Scientist: How does the starting nanobody sit on its target, a DUF2147 domain-containing protein from Sphingomonadales?

The target sequence is: MKIRLFAIAASALVLSAAAPAQPAAGLQGEWRNTKNTVHMKLAPCGKSLCGTVTWAAEQQRADARKGSGRDLIGSVLLRDLQKGSDGTWRGKVFVPDINTSASGTVTQLSGDLIRVSGCTLLGIVCKTQHWHRIK

The starting binder is: QVQLQESGGGLVQAGGSLRLSCVASGRISSILSSVWFRQAPGKERKFVAAISDTRTLYAESVKGRFTISRDNAKNTVHLQMNSLKPEDTAVYYCHSRFVGDTDYYWGKGTQVTVSS

Here is the predicted structure of the unmutated complex.
């Protein structure tokens, strides 16, 4: 499975529907993508949150090496995440297999579910992914 | 399993043209978006051109010389490369997503070599 390109430019066109109240647990912890090919730990990095890959399947590791020359395990996929006044976390998404970063968002839908969204390449390559808490 | 295969690369003199094709096989729907990347020896993979339902995008270094297109009936994406320069020498990869699939797939690459 390939690492999915995460990008959505922050846009005034994105109107947040009212989400359920966010639990006090926050974003910290370990998360898996839906297909369970990448695990990512969300943890503090300075005054923000970062997401660092803790495990990935071999195909995803191979794609990252081809794109950026670096192993996917240990890569920082989400950085500089800061919570906005609307409850959405905004930061940067790195997509190793195409060696590209873009602005992205993380919305916590529940204690165990987050939505990571973003577009790169001026909105041509867009992805919204759900990540599920492991720990 | 979806597989992508590029073709149409080769050796060409500066000023020449090549047409790359990326053909998808397996149980797939229509192409939703596709991107061409290239990678020169010892360098990182770089964006070349992208196409979706609503627009195309080109890297500045290829704008006006390269044209991306697609043929959804054949599940094929093309890159017409005109006015080729030695700096266009690279392995070219397609990267495509299909309707109903959240994954993007890589092709295996095709070598383009532009001589002086």
């Amino acid at each position: 499975m390939k690492i999915r390109l995460f990008a959505i430019a922050a846009s005034a066109l994105v109107l947040s529907a009212a989400a359920p109240a966010q639990p006090a647990a926050g974003l910290q912890g370990e998360w898996r993508n839906t297909k369970n090919t990448v695990h990512m730990k969300l943890a503090p990095c300075g005054k923000s949150l970062c997401g660092t890959v803790t495990w990935a399947a071999e195909q995803q590791r191979a794609d990252a090496r081809k794109g950026s020359g670096r192993d996917l395990i240990g890569s920082v996929l989400l950085r500089d995440l800061q919570k906005g006044s609307d409850g959405t976390w905004r930061g940067k998404v790195f997509v190793p297999d195409i060696n590209t970063s873009a602005s992205g968002t993380v919305t916590q839908l529940s204690g165990d579910l987050i939505r990571v969204s973003g577009c790169t390449l001026l909105g041509i390559v867009c992805k919204t992914q759900h990540w599920h808490r492991i720990k | 399993q979806v597989q992508l295969q590029e073709s149409g690369g080769g050796l060409v003199q500066a000023g020449g043209s090549l047409r790359l094709s990326c053909v998808a096989s397996g149980r797939i729907s229509s192409i939703l978006s596709s991107v061409w990347f290239r990678q020169a020896p010892g360098k990182e993979r770089k964006f070349v051109a992208a196409i979706s339902d609503t627009r195309t995008l080109y890297a500045e270094s290829v704008k006006g010389r390269f044209t991306i297109s697609r043929d959804n009936a054949k599940n094929t994406v093309h890159l017409q490369m005109n006015s080729l320069k030695p700096e266009d020498t690279a392995v070219y990869y397609c990267h495509s997503r299909f309707v109903g699939d959240t994954d993007y797939y890589w092709g295996k690459g095709t070598q383009v070599t532009v001589s002086s």

Colleague: The structures and binding effects here are all computed, not measured. Residues are numbered sequentially along each chain, not by an antibody scheme.

The binder leans heavily on its framework. Its F37 and W106 rest against target I98, while W106, E44 and Y93 hydrogen-bond to target D97, N99 and K66, respectively. Binder V35 and F47, with A50, R55 and L57 of CDR2, cover a hydrophobic patch made of target L121, L122 and I124. In CDR3, Y104 lies against target V125, and D103 forms a salt bridge with target K35. This design is our first template, the one to beat.

Scientist: Any predicted binding penalty from H95D with D103W?

Colleague: Yes, a penalty. In the template's CDR3, H95 only grazes target D97 and I98, while D103 pairs with target K35. Losing that charge pair may hurt, but the mutant cannot be placed reliably, so its contacts are unknown.

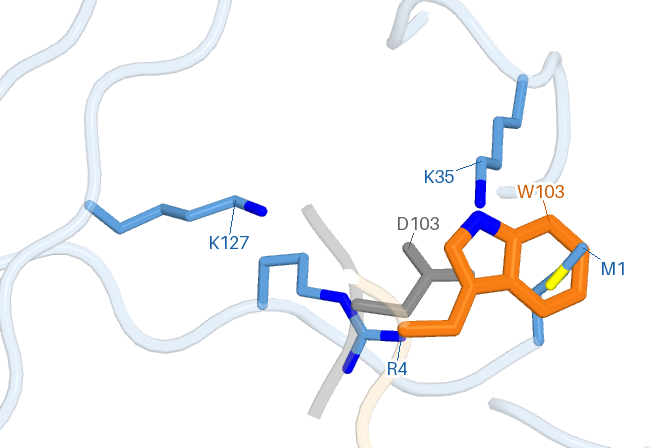
D103W, laid onto the template's pose near target K35 and K127, with the old side chain gray, the new one orange and target residues blue. In every panel, a dashed line is a polar contact in that particular model; the text counts only contacts that most of the models share.

Scientist: Would the binder be expected to bind better or worse after S33V and Y104H?

Colleague: Worse, apparently. Binder S33, in CDR1, hardly reaches target I124, whereas Y104 covers target V125. Histidine may offer that valine a poorer surface, though the mutant's pose is too uncertain to tell.

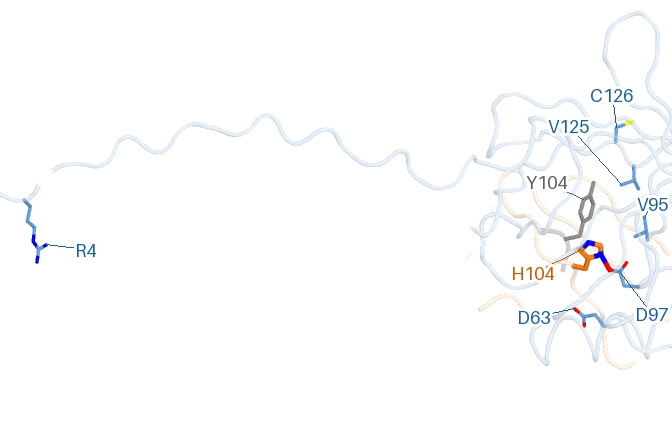
Y104H, with target D97, V125 and C126.

Scientist: How do I51L and R55Q alter the way the binder recognises the target?

Colleague: Predicted recognition is essentially unchanged. Either side chain at binder position 51 just brushes target I124. Q55 gives up arginine's packing against target L122, but keeps the hydrogen bond to its backbone and the contact with I124.

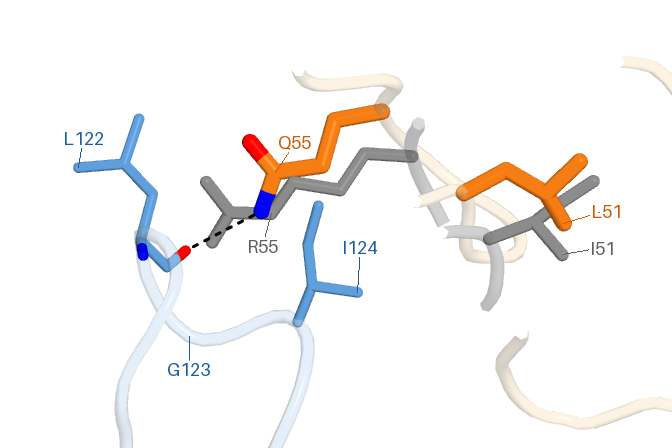
R55Q and I51L, with target L122, G123 and I124.

Scientist: Is there a cost to R55K with L57F?

Colleague: None is predicted, and no bonus either. Binder K55 still touches target I124 but lets go of L122. F57 adds target I124 to leucine's contacts with L121 and L122, while binder V35 loses L121. The gains and losses may cancel.

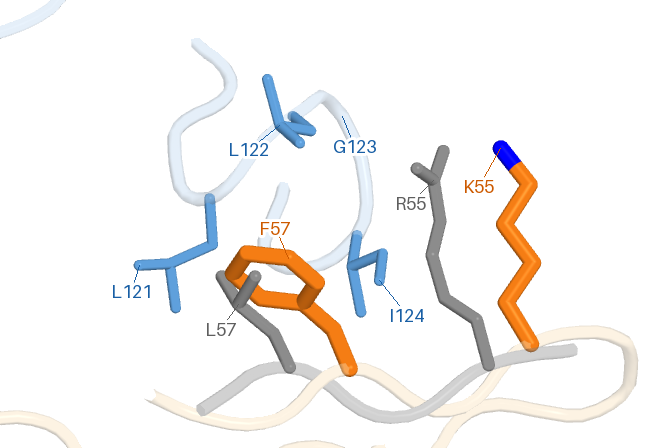
L57F and R55K, with target L121, L122 and I124.

Scientist: Better or worse with S33M and Y104E?

Colleague: Worse, by prediction. A long side chain replaces the serine skimming target I124, and a charge replaces the ring against target V125. Glutamate seems a poor partner for valine, but there is no dependable pose to confirm that.

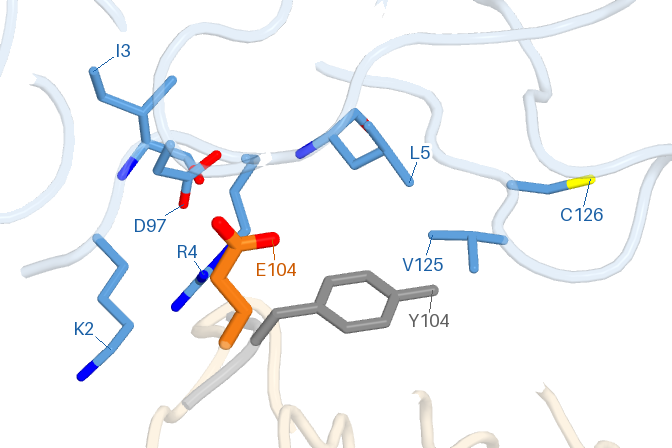
Y104E, laid onto the template's pose, with target D97, V125 and C126.

Scientist: What do S33G and Y105R do to recognition?

Colleague: It worsens in the model, and the mutant's placement is unclear. Binder S33 has only a glancing contact with target I124, and Y105, in CDR3, has no steady partner, so the contacts don't explain this.

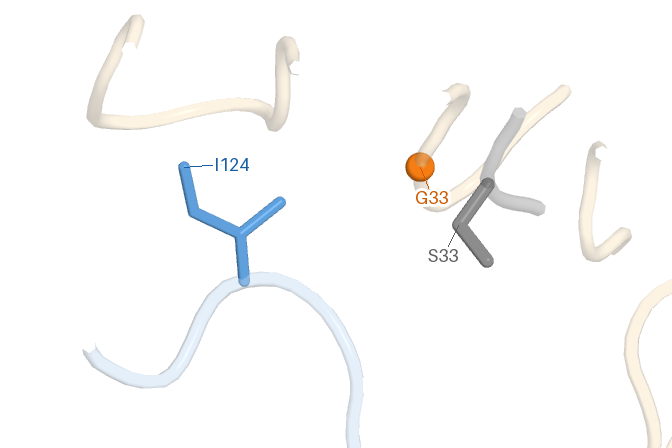
S33G, with target I124.

Scientist: Any penalty from T102E?

Colleague: None; it's a large predicted bonus. In CDR3, T102 scarcely meets target K127. Glutamate hydrogen-bonds to target T34 and to both the side chain and backbone of H130, and lies against Q129 and H130. Target K35 also gains a salt bridge from binder D101 and a hydrogen bond from Y105. Glutamate's reach and hydrogen-bond acceptors probably anchor the loop across this polar surface. This mutant becomes the template.

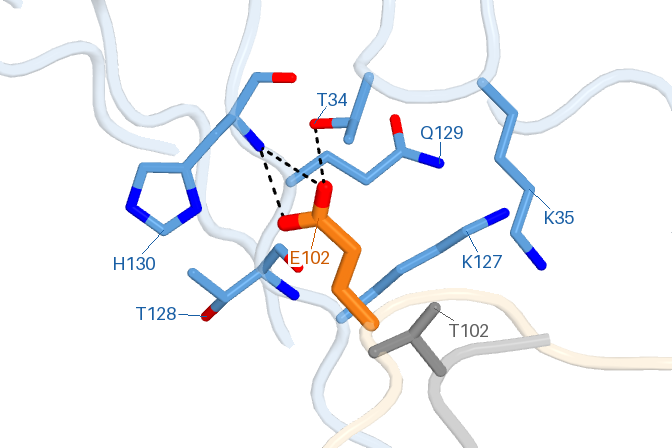
T102E, with target T34, K35, Q129 and H130.

Scientist: Would it fare better or worse after T56V and D103H?

Colleague: Far worse, the prediction says. Binder position 56 stays at the fringe of target I124, but H103 loses aspartate's salt bridge and packing with target K35. Binder D101 loses its bridge too, and E102 releases target T34 and Q129. I suspect the missing charge loosens the loop, though both mutations could contribute.

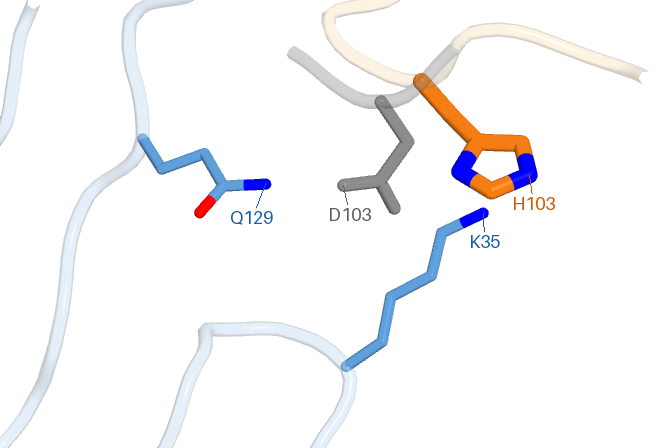
D103H, with target K35 and Q129.

Scientist: How does recognition respond to S52L with E102N?

Colleague: It is predicted to worsen sharply. In CDR2, L52 packs against target I124, which serine only grazes. But the shorter, neutral N102 loses glutamate's bonds to target T34 and H130 and merely brushes T128. The bridge from binder D101 to target K35 goes too, as does binder L57's contact with I124.

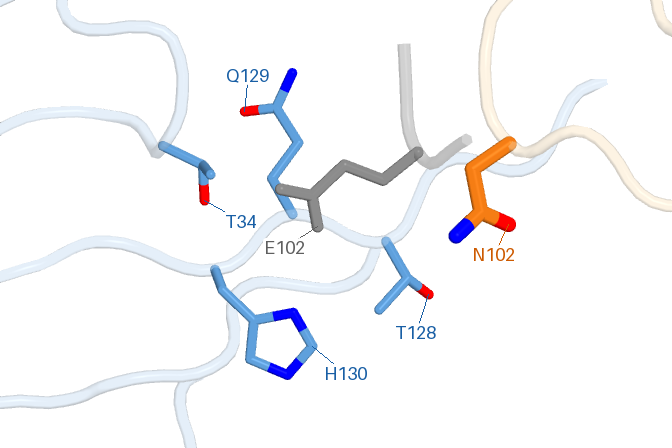
E102N, with target T34, T128, Q129 and H130.

Scientist: Do I51A and Y104N carry a penalty?

Colleague: Yes, a computed penalty. Binder position 51 remains marginal. N104 trades tyrosine's packing on target V125 and K127 for a hydrogen bond to D97, while binder R45 loses its bond to that residue's backbone. New contacts elsewhere, including binder S33 against target V125, apparently don't compensate.

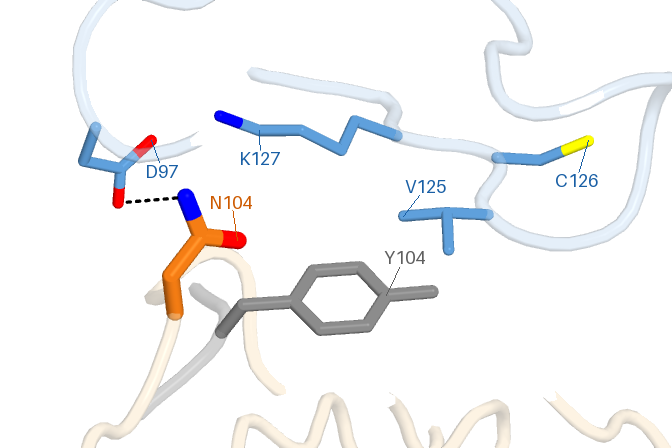
Y104N, with target D97, V125 and K127.

Scientist: Better or worse after L57A and E102D?

Colleague: Binding is expected to be worse. Binder A57 keeps target I124 but no longer reaches L121 or L122. D102 rests against target T128 and Q129 without glutamate's bonds to T34 and H130. That suggests length matters as well as charge, although the loss at 57 clouds the comparison.

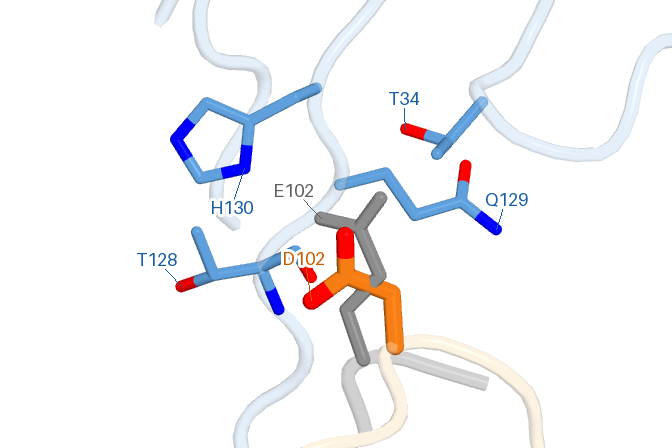
E102D, with target T34, T128, Q129 and H130.

Scientist: How does R55T alone affect recognition?

Colleague: It should stay about the same in the model. Binder R55 bonds to the backbone of target L122 and touches I124, while threonine makes no lasting contact. Those interactions therefore look dispensable.

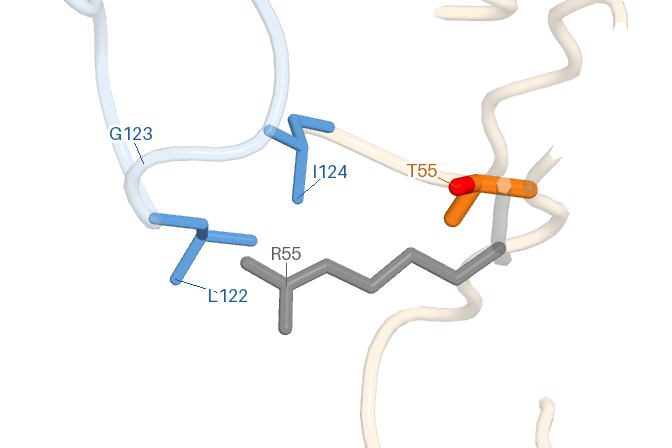
R55T, with target L122, G123 and I124.

Scientist: Any penalty from D103W by itself?

Colleague: Yes, a large one is predicted. Tryptophan still lies against target K35 but cannot form aspartate's salt bridge. With no other mutation involved, this is the clearest sign that bulk cannot replace a negative charge beside that lysine.

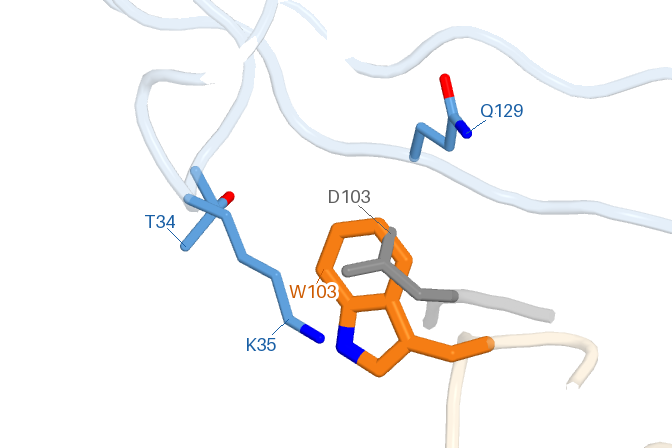
D103W, with target T34, K35 and Q129.

Scientist: Would the binder do better or worse with S33T and S52N?

Colleague: Better, according to the prediction. Binder S33 has no stable contact in this template, whereas threonine, with its extra methyl group, meets target V125. N52 turns serine's faint contact with target I124 into packing and a backbone hydrogen bond. Binder Y104 also picks up target C126. The credit can't be divided, and both mutations enter the template.

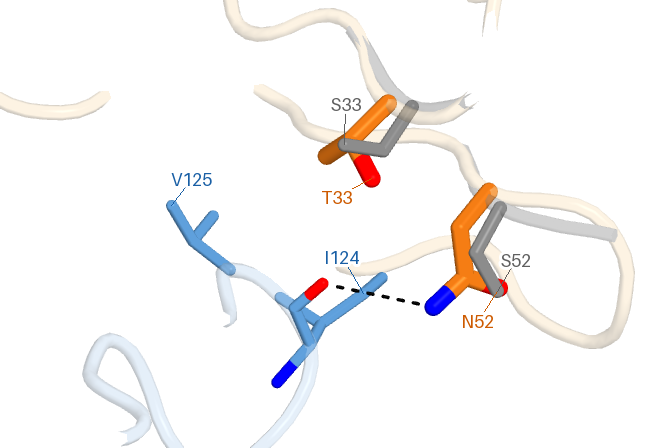
S52N and S33T, with target I124 and V125.

Scientist: How do A50P and R97K change recognition?

Colleague: Predicted recognition improves. Binder A50 touches only target I124, while proline's ring meets L121, I124 and V125. In CDR3, position 97 just skims target C126 either way, and E102 gains packing against target H130. Fuller coverage of the hydrophobic patch is a plausible reason, though proline isn't tested alone. The template takes both.

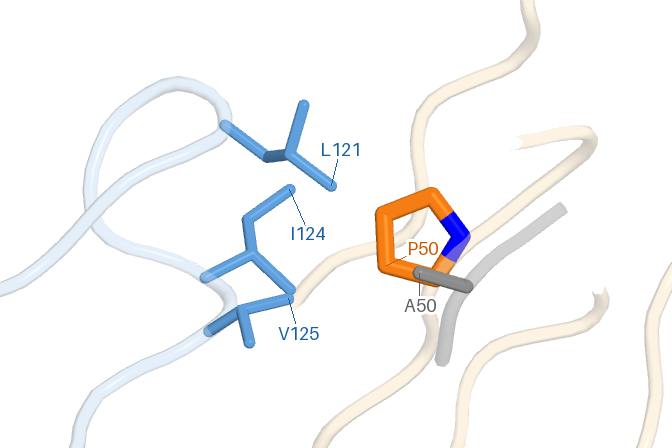
A50P, with target L121, I124 and V125.

Scientist: Is there a price for N52L with D103A?

Colleague: Yes, a steep one in the prediction. Binder L52 stays against target I124, but its side chain cannot bond to the backbone. A103 loses the salt bridge and nearly all contact with target K35, which binder D101 and Y105 also release. A new hydrogen bond from binder H95 to target K127 seems insufficient to offset this.

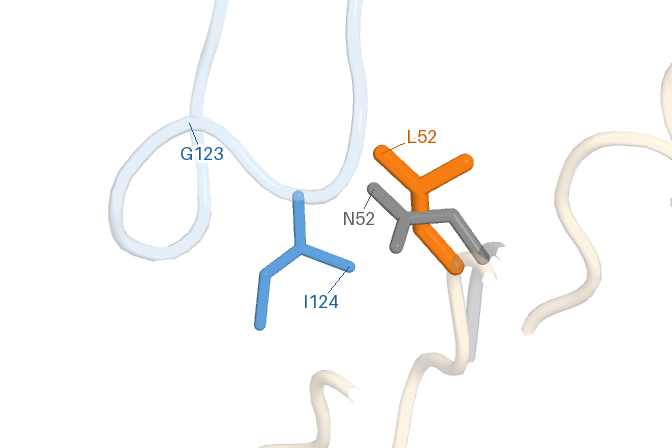
N52L, with target G123 and I124.

Scientist: And R55D with D103Q, better or worse?

Colleague: Worse, as modelled. Binder D55 keeps target I124 but loses the bond to L122's backbone. Q103 lies against target K35 without a salt bridge. Since position 55 tolerates other replacements, the lost charge at 103 is the likelier cause.

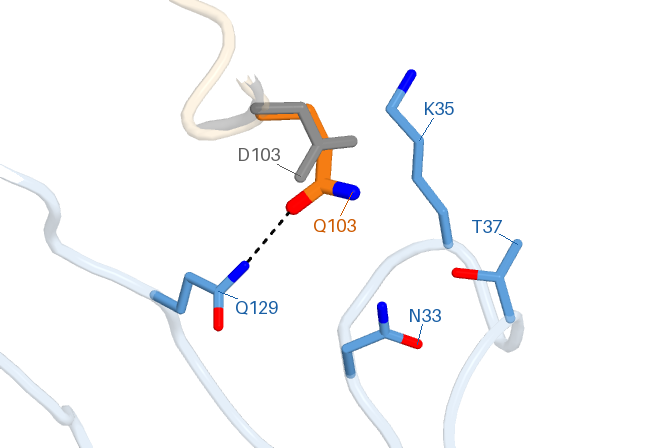
D103Q, with target N33, K35, T37 and Q129.

Scientist: What happens to recognition with T33S and P50A?

Colleague: It is predicted to worsen. Binder T33's contact with target V125 disappears, as does P50's packing across L121, I124 and V125; both smaller residues only graze I124. Binder V35 shifts from target V125 to L121, and Y104 loses its packing on target C126. This suggests that T33, P50 or both contribute, so the template keeps them.

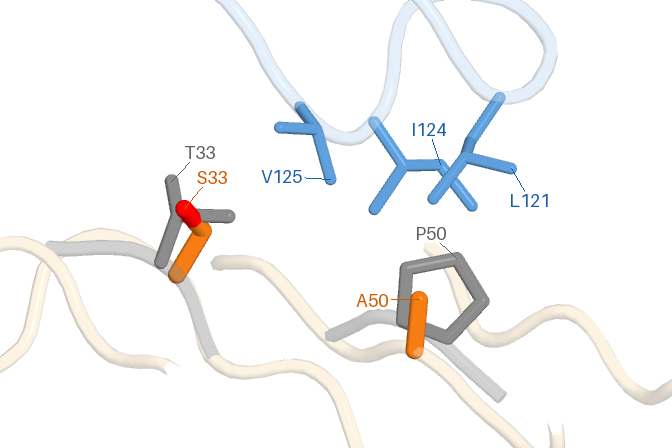
P50A and T33S, with target L121, I124 and V125.

Scientist: Which design comes out best overall?

Colleague: The one carrying S33T, A50P, S52N, R97K and T102E. It is predicted to bind far better than the starting design, and its interface is modelled with confidence.

Its sequence is: QVQLQESGGGLVQAGGSLRLSCVASGRISSILTSVWFRQAPGKERKFVAPINDTRTLYAESVKGRFTISRDNAKNTVHLQMNSLKPEDTAVYYCHSKFVGDEDYYWGKGTQVTVSS

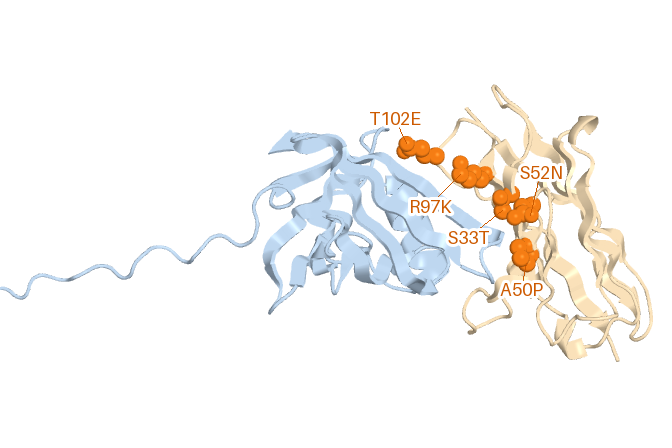
The whole final complex, with the target pale blue, the binder pale orange and the side chains that differ from the start as orange spheres.

Scientist: So what does this target want from a binder?

Colleague: The predictions favor an acidic CDR3. Aspartate at 103 pairs with target K35, supported by binder D101 and Y105, and glutamate at 102 has the length to reach target Q129 and H130.

They also favor close coverage of the target's hydrophobic stretch from L121 to V125. On the binder, that means proline at 50, threonine at 33, a sizeable nonpolar residue at 57 and tyrosine at 104, with asparagine at 52 bonding to the backbone of target I124. These preferences come from paired mutations, so each is less certain. Binder F37, E44 and W106 hold target D97 to N99 in both the starting and final designs, though no mutant tests them.

Binder position 55 looks permissive. The predictions argue against removing the charge at 103, shortening the side chain at 102, or swapping the tyrosine at 104 for a smaller polar or charged residue.